The target is a response regulator from Thiothrix, or possibly one domain of it. Its binding site is largely helical, with small contributions from loops, and mixes nonpolar side chains with polar and charged ones. The binder is a nanobody, numbered sequentially along its chain. All structures and outcomes here are computed predictions and may not match real binding.

Target sequence: MAKILVVDDDKLTRMMLNDALSEAGHQVIEADDGKKVATLLKQHFPHILITDIIMPDQEGIETILQMKREHPALPIIAISGHYNYLKMAETFGASAIMLKPIDEAQLLKNIDELLASL

Starting nanobody: EVQLVESGGGLVRAGGSLRLSCAASLRFSPDSEEAFGWFRQDPGKEREFVAAINWSDGRTSYPDSVKGRFTISKDNARNAVYLQMNNLKPEDTAVYYCAVWSFHYRTNKLYEYWGQGTQVTVSS

The predicted pose of the binder on its target:
Amino acid sequence: MAKILVVDDDKLTRMMLNDALSEAGHQVIEADDGKKVATLLKQHFPHILITDIIMPDQEGIETILQMKREHPALPIIAISGHYNYLKMAETFGASAIMLKPIDEAQLLKNIDELLASL
Amino acid sequence: EVQLVESGGGLVRAGGSLRLSCAASLRFSPDSEEAFGWFRQDPGKEREFVAAINWSDGRTSYPDSVKGRFTISKDNARNAVYLQMNNLKPEDTAVYYCAVWSFHYRTNKLYEYWGQGTQVTVSS
Repeated sequence: MAKILVVDDDKLTRMMLNDALSEAGHQVIEADDGKKVATLLKQHFPHILITDIIMPDQEGIETILQMKREHPALPIIAISGHYNYLKMAETFGASAIMLKPIDEAQLLKNIDELLASL
Repeated sequence: EVQLVESGGGLVRAGGSLRLSCAASLRFSPDSEEAFGWFRQDPGKEREFVAAINWSDGRTSYPDSVKGRFTISKDNARNAVYLQMNNLKPEDTAVYYCAVWSFHYRTNKLYEYWGQGTQVTVSS
């Protein structure tokens, strides 16, 4: 069981992720905007951040870099429909990357592996 | 502003090797975080990611299509990155672009800079 912060501006994606993660026994904290992440980290102390990477605004990359600097031990899973953005996120320090549409089994496996290495 | 200069492109037979270089005009400050990347593009197509390296910690990233054949490296003293391309295939033929992403912590802004490109042609 872990606390997982999920950041995605698409409500349907957030609901799908929430359902899958909650069914696996995790507590989910949602945000629709990367600007809320720092506050939610201080309030809830999540174990993992899952964040969408949306171009062209590049907000997800900015969130990854800020979190790696301020919370270097926090694992980050980057998700996107765009492979090239995921590779950039990985290069800047995302702990795992996942291409949409999200495979729920692979998501849970990535989470288990990240939690085991804490 | 950062200017990027690519070099090392050319014509090579399939199975051969090339080494691309990209030199940046300015050194990056401790107030920013950078990643260099190589992209390639055929006419009329979107640019395809080829390799990236995190400037500070050396973390690299590659797509499966080039993993094991291409290696990105950096030279801090020359403010440059290199792409070693081995076992080249005709499908690697493209214009190769150097890029840098620079995040400035003071302004919380991400800047993207591109070179002019260098042609790589792999003949069968």

In the starting complex, the nanobody's CDR3 lies against the target from Gln58 to Arg69 and also reaches Met88 and Phe92. CDR1 meets Phe92, CDR2 sits around Thr91, and the framework makes backbone hydrogen bonds to Asn84 and Lys87. Each variant is made from, and compared with, the best design so far, called the template. Replacements are always in the nanobody.

Predicted affinity for the variant with Arg59 to Lys and Phe103 to Tyr goes down sharply. In the template, Arg59 of CDR2 rests on the target's Thr91 and Gly93, and Phe103 of CDR3 on Glu62 and Leu65. Both replacements are conservative, yet no reliable complex emerges, and their effects cannot be separated.

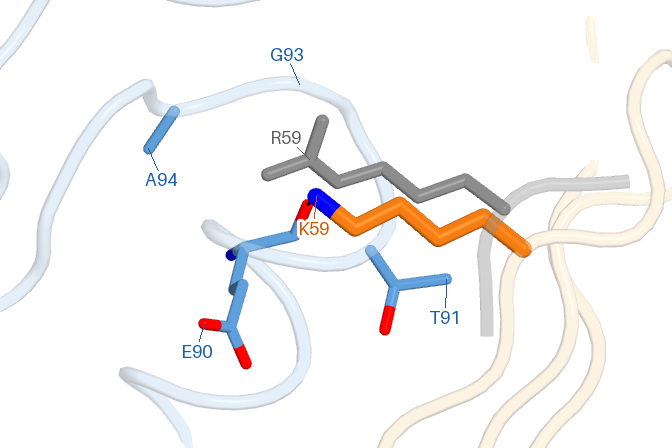
Arg59 to Lys near Glu90, Thr91 and Gly93, with the old side chain gray, the new one orange and target residues blue. Each close-up shows one of several predicted models, with close polar atoms joined by dashes; the text counts only contacts that most of the models share.

Where Ala35 to Tyr, Ser61 to Arg and Lys109 to Asn are made, modelled affinity falls steeply. Ala35 of CDR1 sits against the target's Phe92, Ser61 of CDR2 hydrogen-bonds to Glu90, and Lys109 of CDR3 only grazes Glu62. The variant's placement is uncertain, perhaps because bulky side chains crowd close contacts.

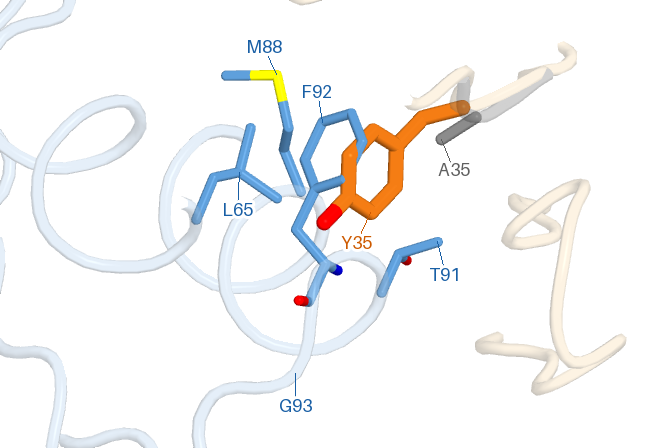
Ala35 to Tyr, laid onto the template's pose, near Met88, Thr91 and Phe92.

In predicted binding, the variant with Arg59 to Phe and Trp101 to Phe is severely impaired. Position 59 loses its flexible, charged side chain beside the target's Thr91, while the CDR3 ring that covers Met88 and Phe92 shrinks. With no dependable structure, either could be responsible.

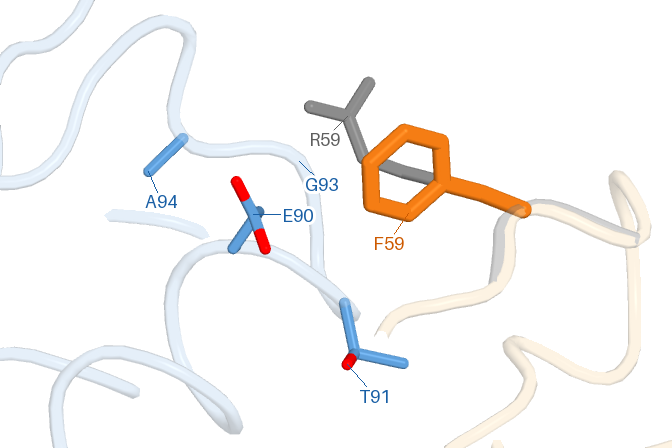
Arg59 to Phe, laid onto the template's pose, near Glu90, Thr91 and Gly93.

With Ala35 to Thr, Arg59 to Gln and Lys109 to Glu, the nanobody is expected to bind more loosely. It docks differently: residue 35 leaves the target's Phe92 for Asn84 and Tyr85, hydrogen-bonding to the former, while Gln59 and Glu109 find no lasting partner. The new bond apparently does not repay the lost contacts.

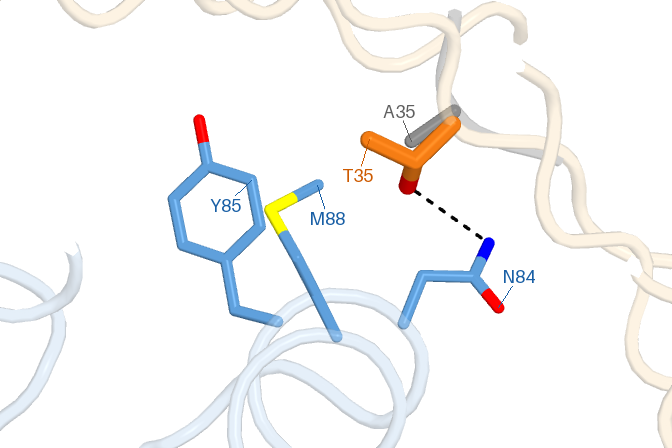
Ala35 to Thr near Asn84, Tyr85 and Met88, with the template laid onto the new pose.

Predicted affinity for the Ser102 to Tyr variant stays about the same. Neither side chain at this CDR3 position keeps contact with the target, which probably explains why the ring adds little. The template is kept.

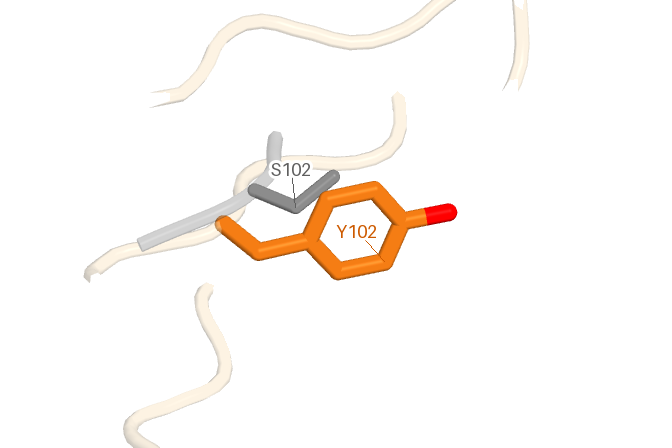
Ser102 to Tyr, with no target residue close enough to draw.

Where Ile53 to Gly, Ser61 to Met and Leu110 to Tyr are made, computed affinity drops heavily. In the template, Ile53 of CDR2 skims the target's Thr91, and Leu110 of CDR3 fits against Gln58 and Ile61. The variant has no well-defined pose. A looser CDR2, the loss of Ser61's hydroxyl or crowding at 110 could each contribute.

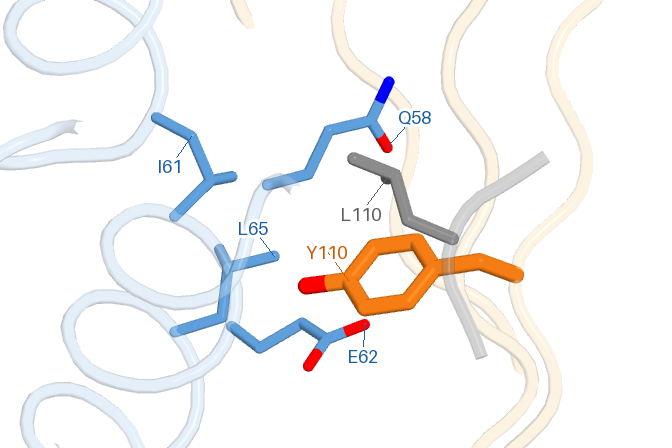
Leu110 to Tyr, laid onto the template's pose, near Gln58, Ile61 and Glu62.

The variant with Trp101 to Phe, Tyr105 to Phe and Asn108 to Gly has improved predicted binding. These CDR3 positions keep their target partners: Met88 and Phe92 for 101, Arg69 for 105, and marginally Glu62 for 108. The nanobody's Phe49 and Ala52 now also reach Met88, and Ser61 gains a hydrogen bond to Thr91. A trimmer loop may allow closer seating, though no single replacement can be credited. This becomes the template, and its tolerance of Phe101 casts suspicion on Arg59 to Phe in the earlier pair.

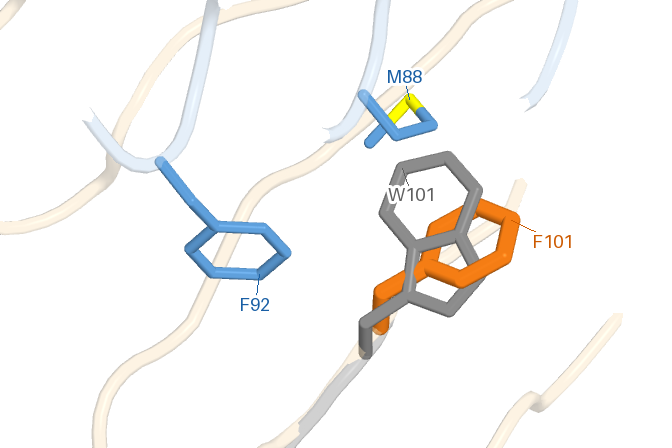
Trp101 to Phe beside Met88 and Phe92.

With Pro30 to Ser and Ser102 to Tyr, the nanobody is predicted to bind more tightly. Neither position holds the target, but in CDR1 Asp31 gains a salt bridge to the target's Arg69, and Glu33 now meets Leu65. Since Tyr102 alone was neutral on the earlier template, removing the rigid proline may be what lets CDR1 adjust. Both replacements are carried forward.

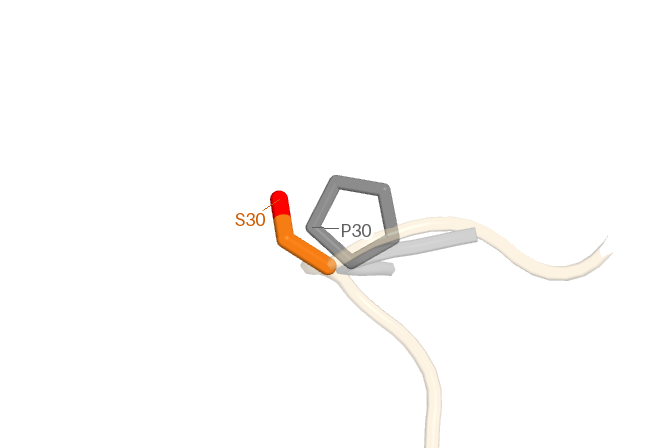
Pro30 to Ser, with no target residue close enough to draw.

Predicted affinity for the variant with Ala35 to Ser and Ser61 to Ala goes down greatly. Ser35 stays on the target's Phe92 and adds a hydrogen bond to Thr91, but Ala61, lacking a hydroxyl, forfeits the bonds to Glu90 and Thr91. The Asp31 salt bridge also disappears, as do the contacts of Ala52 with Thr91 and Phe103 with Gln66. Hydroxyls at these two positions seem not to be interchangeable.

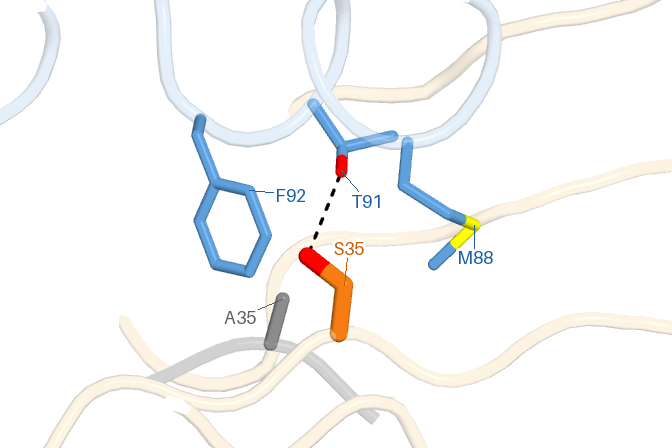
Ala35 to Ser beside Met88, Thr91 and Phe92.

Where Ala52 to Thr and Phe101 to Arg are made, expected affinity plunges. In the template, both residues press on the target's Met88, with Ala52 also on Thr91 and Phe101 on Phe92. The variant cannot be placed reliably. A branched side chain and a positive charge plausibly suit this greasy patch poorly.

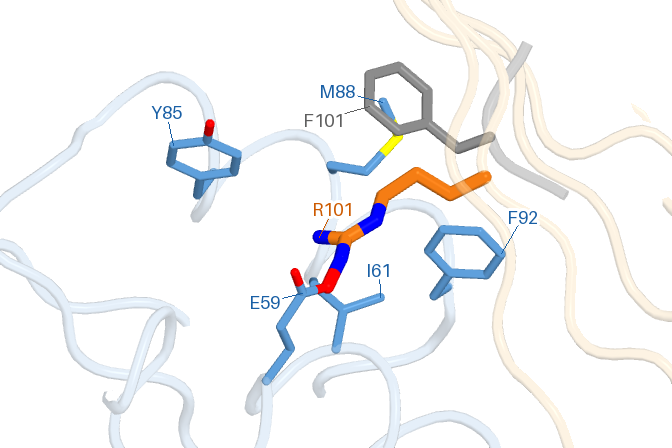
Phe101 to Arg near Tyr85, Met88 and Phe92.

Modelled binding of the variant with Arg59 to His, Ser61 to Arg and Phe105 to Leu is badly impaired. In this template, Arg59 also hydrogen-bonds to the backbone of the target's Glu90, so two neighboring polar contacts are disturbed, along with the ring lying on Arg69. No convincing complex forms, although Arg61 might seem a natural partner for Glu90.

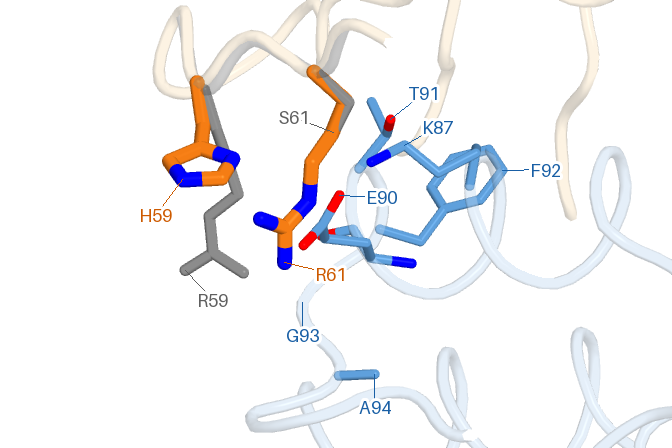
Ser61 to Arg and Arg59 to His, laid onto the template's pose, near Lys87, Glu90 and Thr91.

With Glu33 to Arg and Asn54 to Ala, the nanobody is expected to bind far more loosely. Glu33 lies on the target's Leu65 and Phe92, and Asn54 of CDR2 hydrogen-bonds to the Thr91 backbone. The new pose is unresolved, but alanine's side chain cannot make that bond, and Arg33 may be repelled by the target's Arg69.

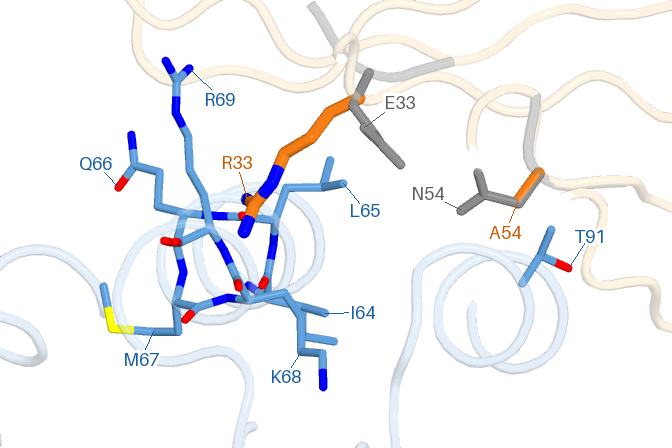
Glu33 to Arg and Asn54 to Ala, laid onto the template's pose, near Leu65, Arg69 and Thr91.

Predicted affinity for the Arg59 to Ala variant goes down. Alanine only brushes the target's Thr91, giving up arginine's packing there and on Gly93, and its bond to the Glu90 backbone. This single replacement shows that Arg59 contributes in the model, probably through both its reach and its hydrogen-bonding tip.

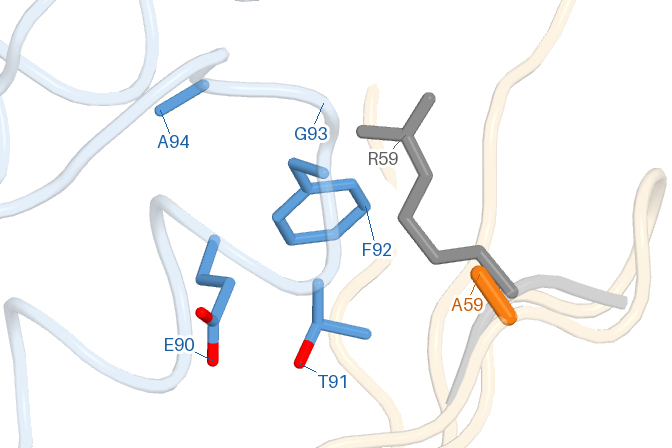
Arg59 to Ala near Glu90, Thr91 and Gly93.

Where Glu34 to Val is made, computed affinity climbs. This CDR1 residue makes only glancing contact with the target's Phe92 before and after, so the contacts do not explain the gain. The variant becomes the template.

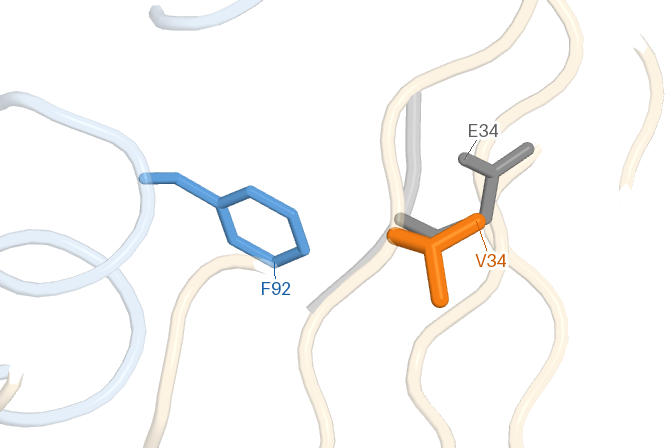
Glu34 to Val near Phe92.

In predicted binding, the variant with Phe28 to Ile, Ala35 to Ile and Phe101 to Leu is greatly impaired. Position 28 of CDR1 stays clear of the target, while Ile35 still meets Phe92 and Leu101 still meets Met88 and Phe92. The nanobody's Ser30, Phe39 and Asn54 gain contacts, but the Asp31 salt bridge is lost, with the hydrogen bonds from Ser61 to Thr91 and Tyr62 to Lys87. Reshaping the nonpolar center may pull surrounding polar groups out of alignment.

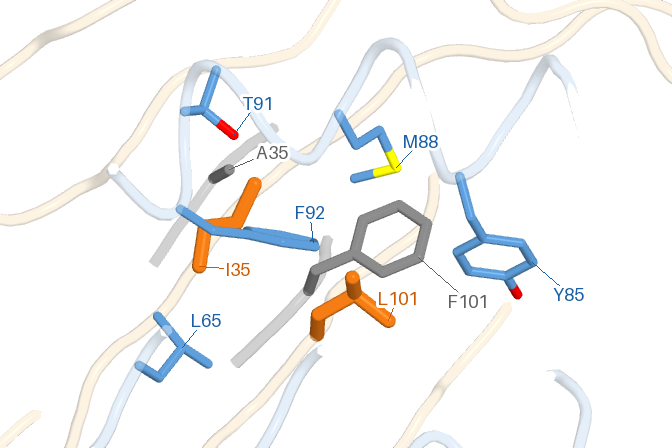
Phe101 to Leu and Ala35 to Ile near Leu65, Met88 and Phe92.

With Ile53 to Val, Arg59 to Gln and Ser61 to Ile, the nanobody is predicted to bind much more loosely. All three CDR2 positions border the target's Thr91 in the template, and the variant yields no trustworthy structure. Shortening residue 59 and removing the hydroxyl at 61 are the likelier causes.

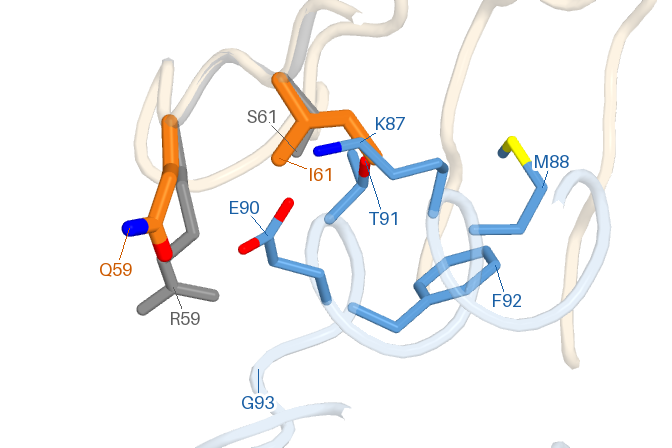
Ser61 to Ile and Arg59 to Gln, laid onto the template's pose, near Glu90, Thr91 and Gly93.

The best design is therefore the template carrying Pro30 to Ser, Glu34 to Val, Trp101 to Phe, Ser102 to Tyr, Tyr105 to Phe and Asn108 to Gly. Its predicted binding is far better than the starting nanobody's, and its interface is modelled with confidence.

Final nanobody: EVQLVESGGGLVRAGGSLRLSCAASLRFSSDSEVAFGWFRQDPGKEREFVAAINWSDGRTSYPDSVKGRFTISKDNARNAVYLQMNNLKPEDTAVYYCAVFYFHFRTGKLYEYWGQGTQVTVSS

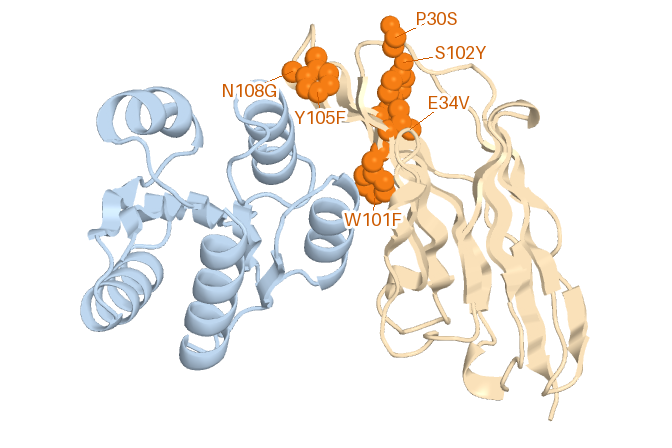
The final complex, with the target pale blue, the nanobody pale orange and side chains that differ from the start as orange spheres.

Against this target, the predictions favor a close nonpolar fit over Met88 and Phe92, supplied by the nanobody's aromatic Phe49 and Phe101 and small Ala35 and Ala52. Around the target's Glu90 and Thr91, they favor the long Arg59 and the short hydrogen-bonding side chains of Asn54 and Ser61. Along the stretch from Gln58 to Arg69, the nanobody's Phe103, Phe105 and Leu110 provide packing, and acidic Asp31 pairs with Arg69. Framework backbone bonds to the target's Asn84 and Lys87 add further support.

The predictions argue against replacing Arg59 or Ser61, enlarging Ala35 or Ala52, and putting a charged or aliphatic side chain at 101, though only Arg59 among these is tested alone. They favor preserving those contacts while adjusting loop residues at the margin of the interface, such as 30 and 34.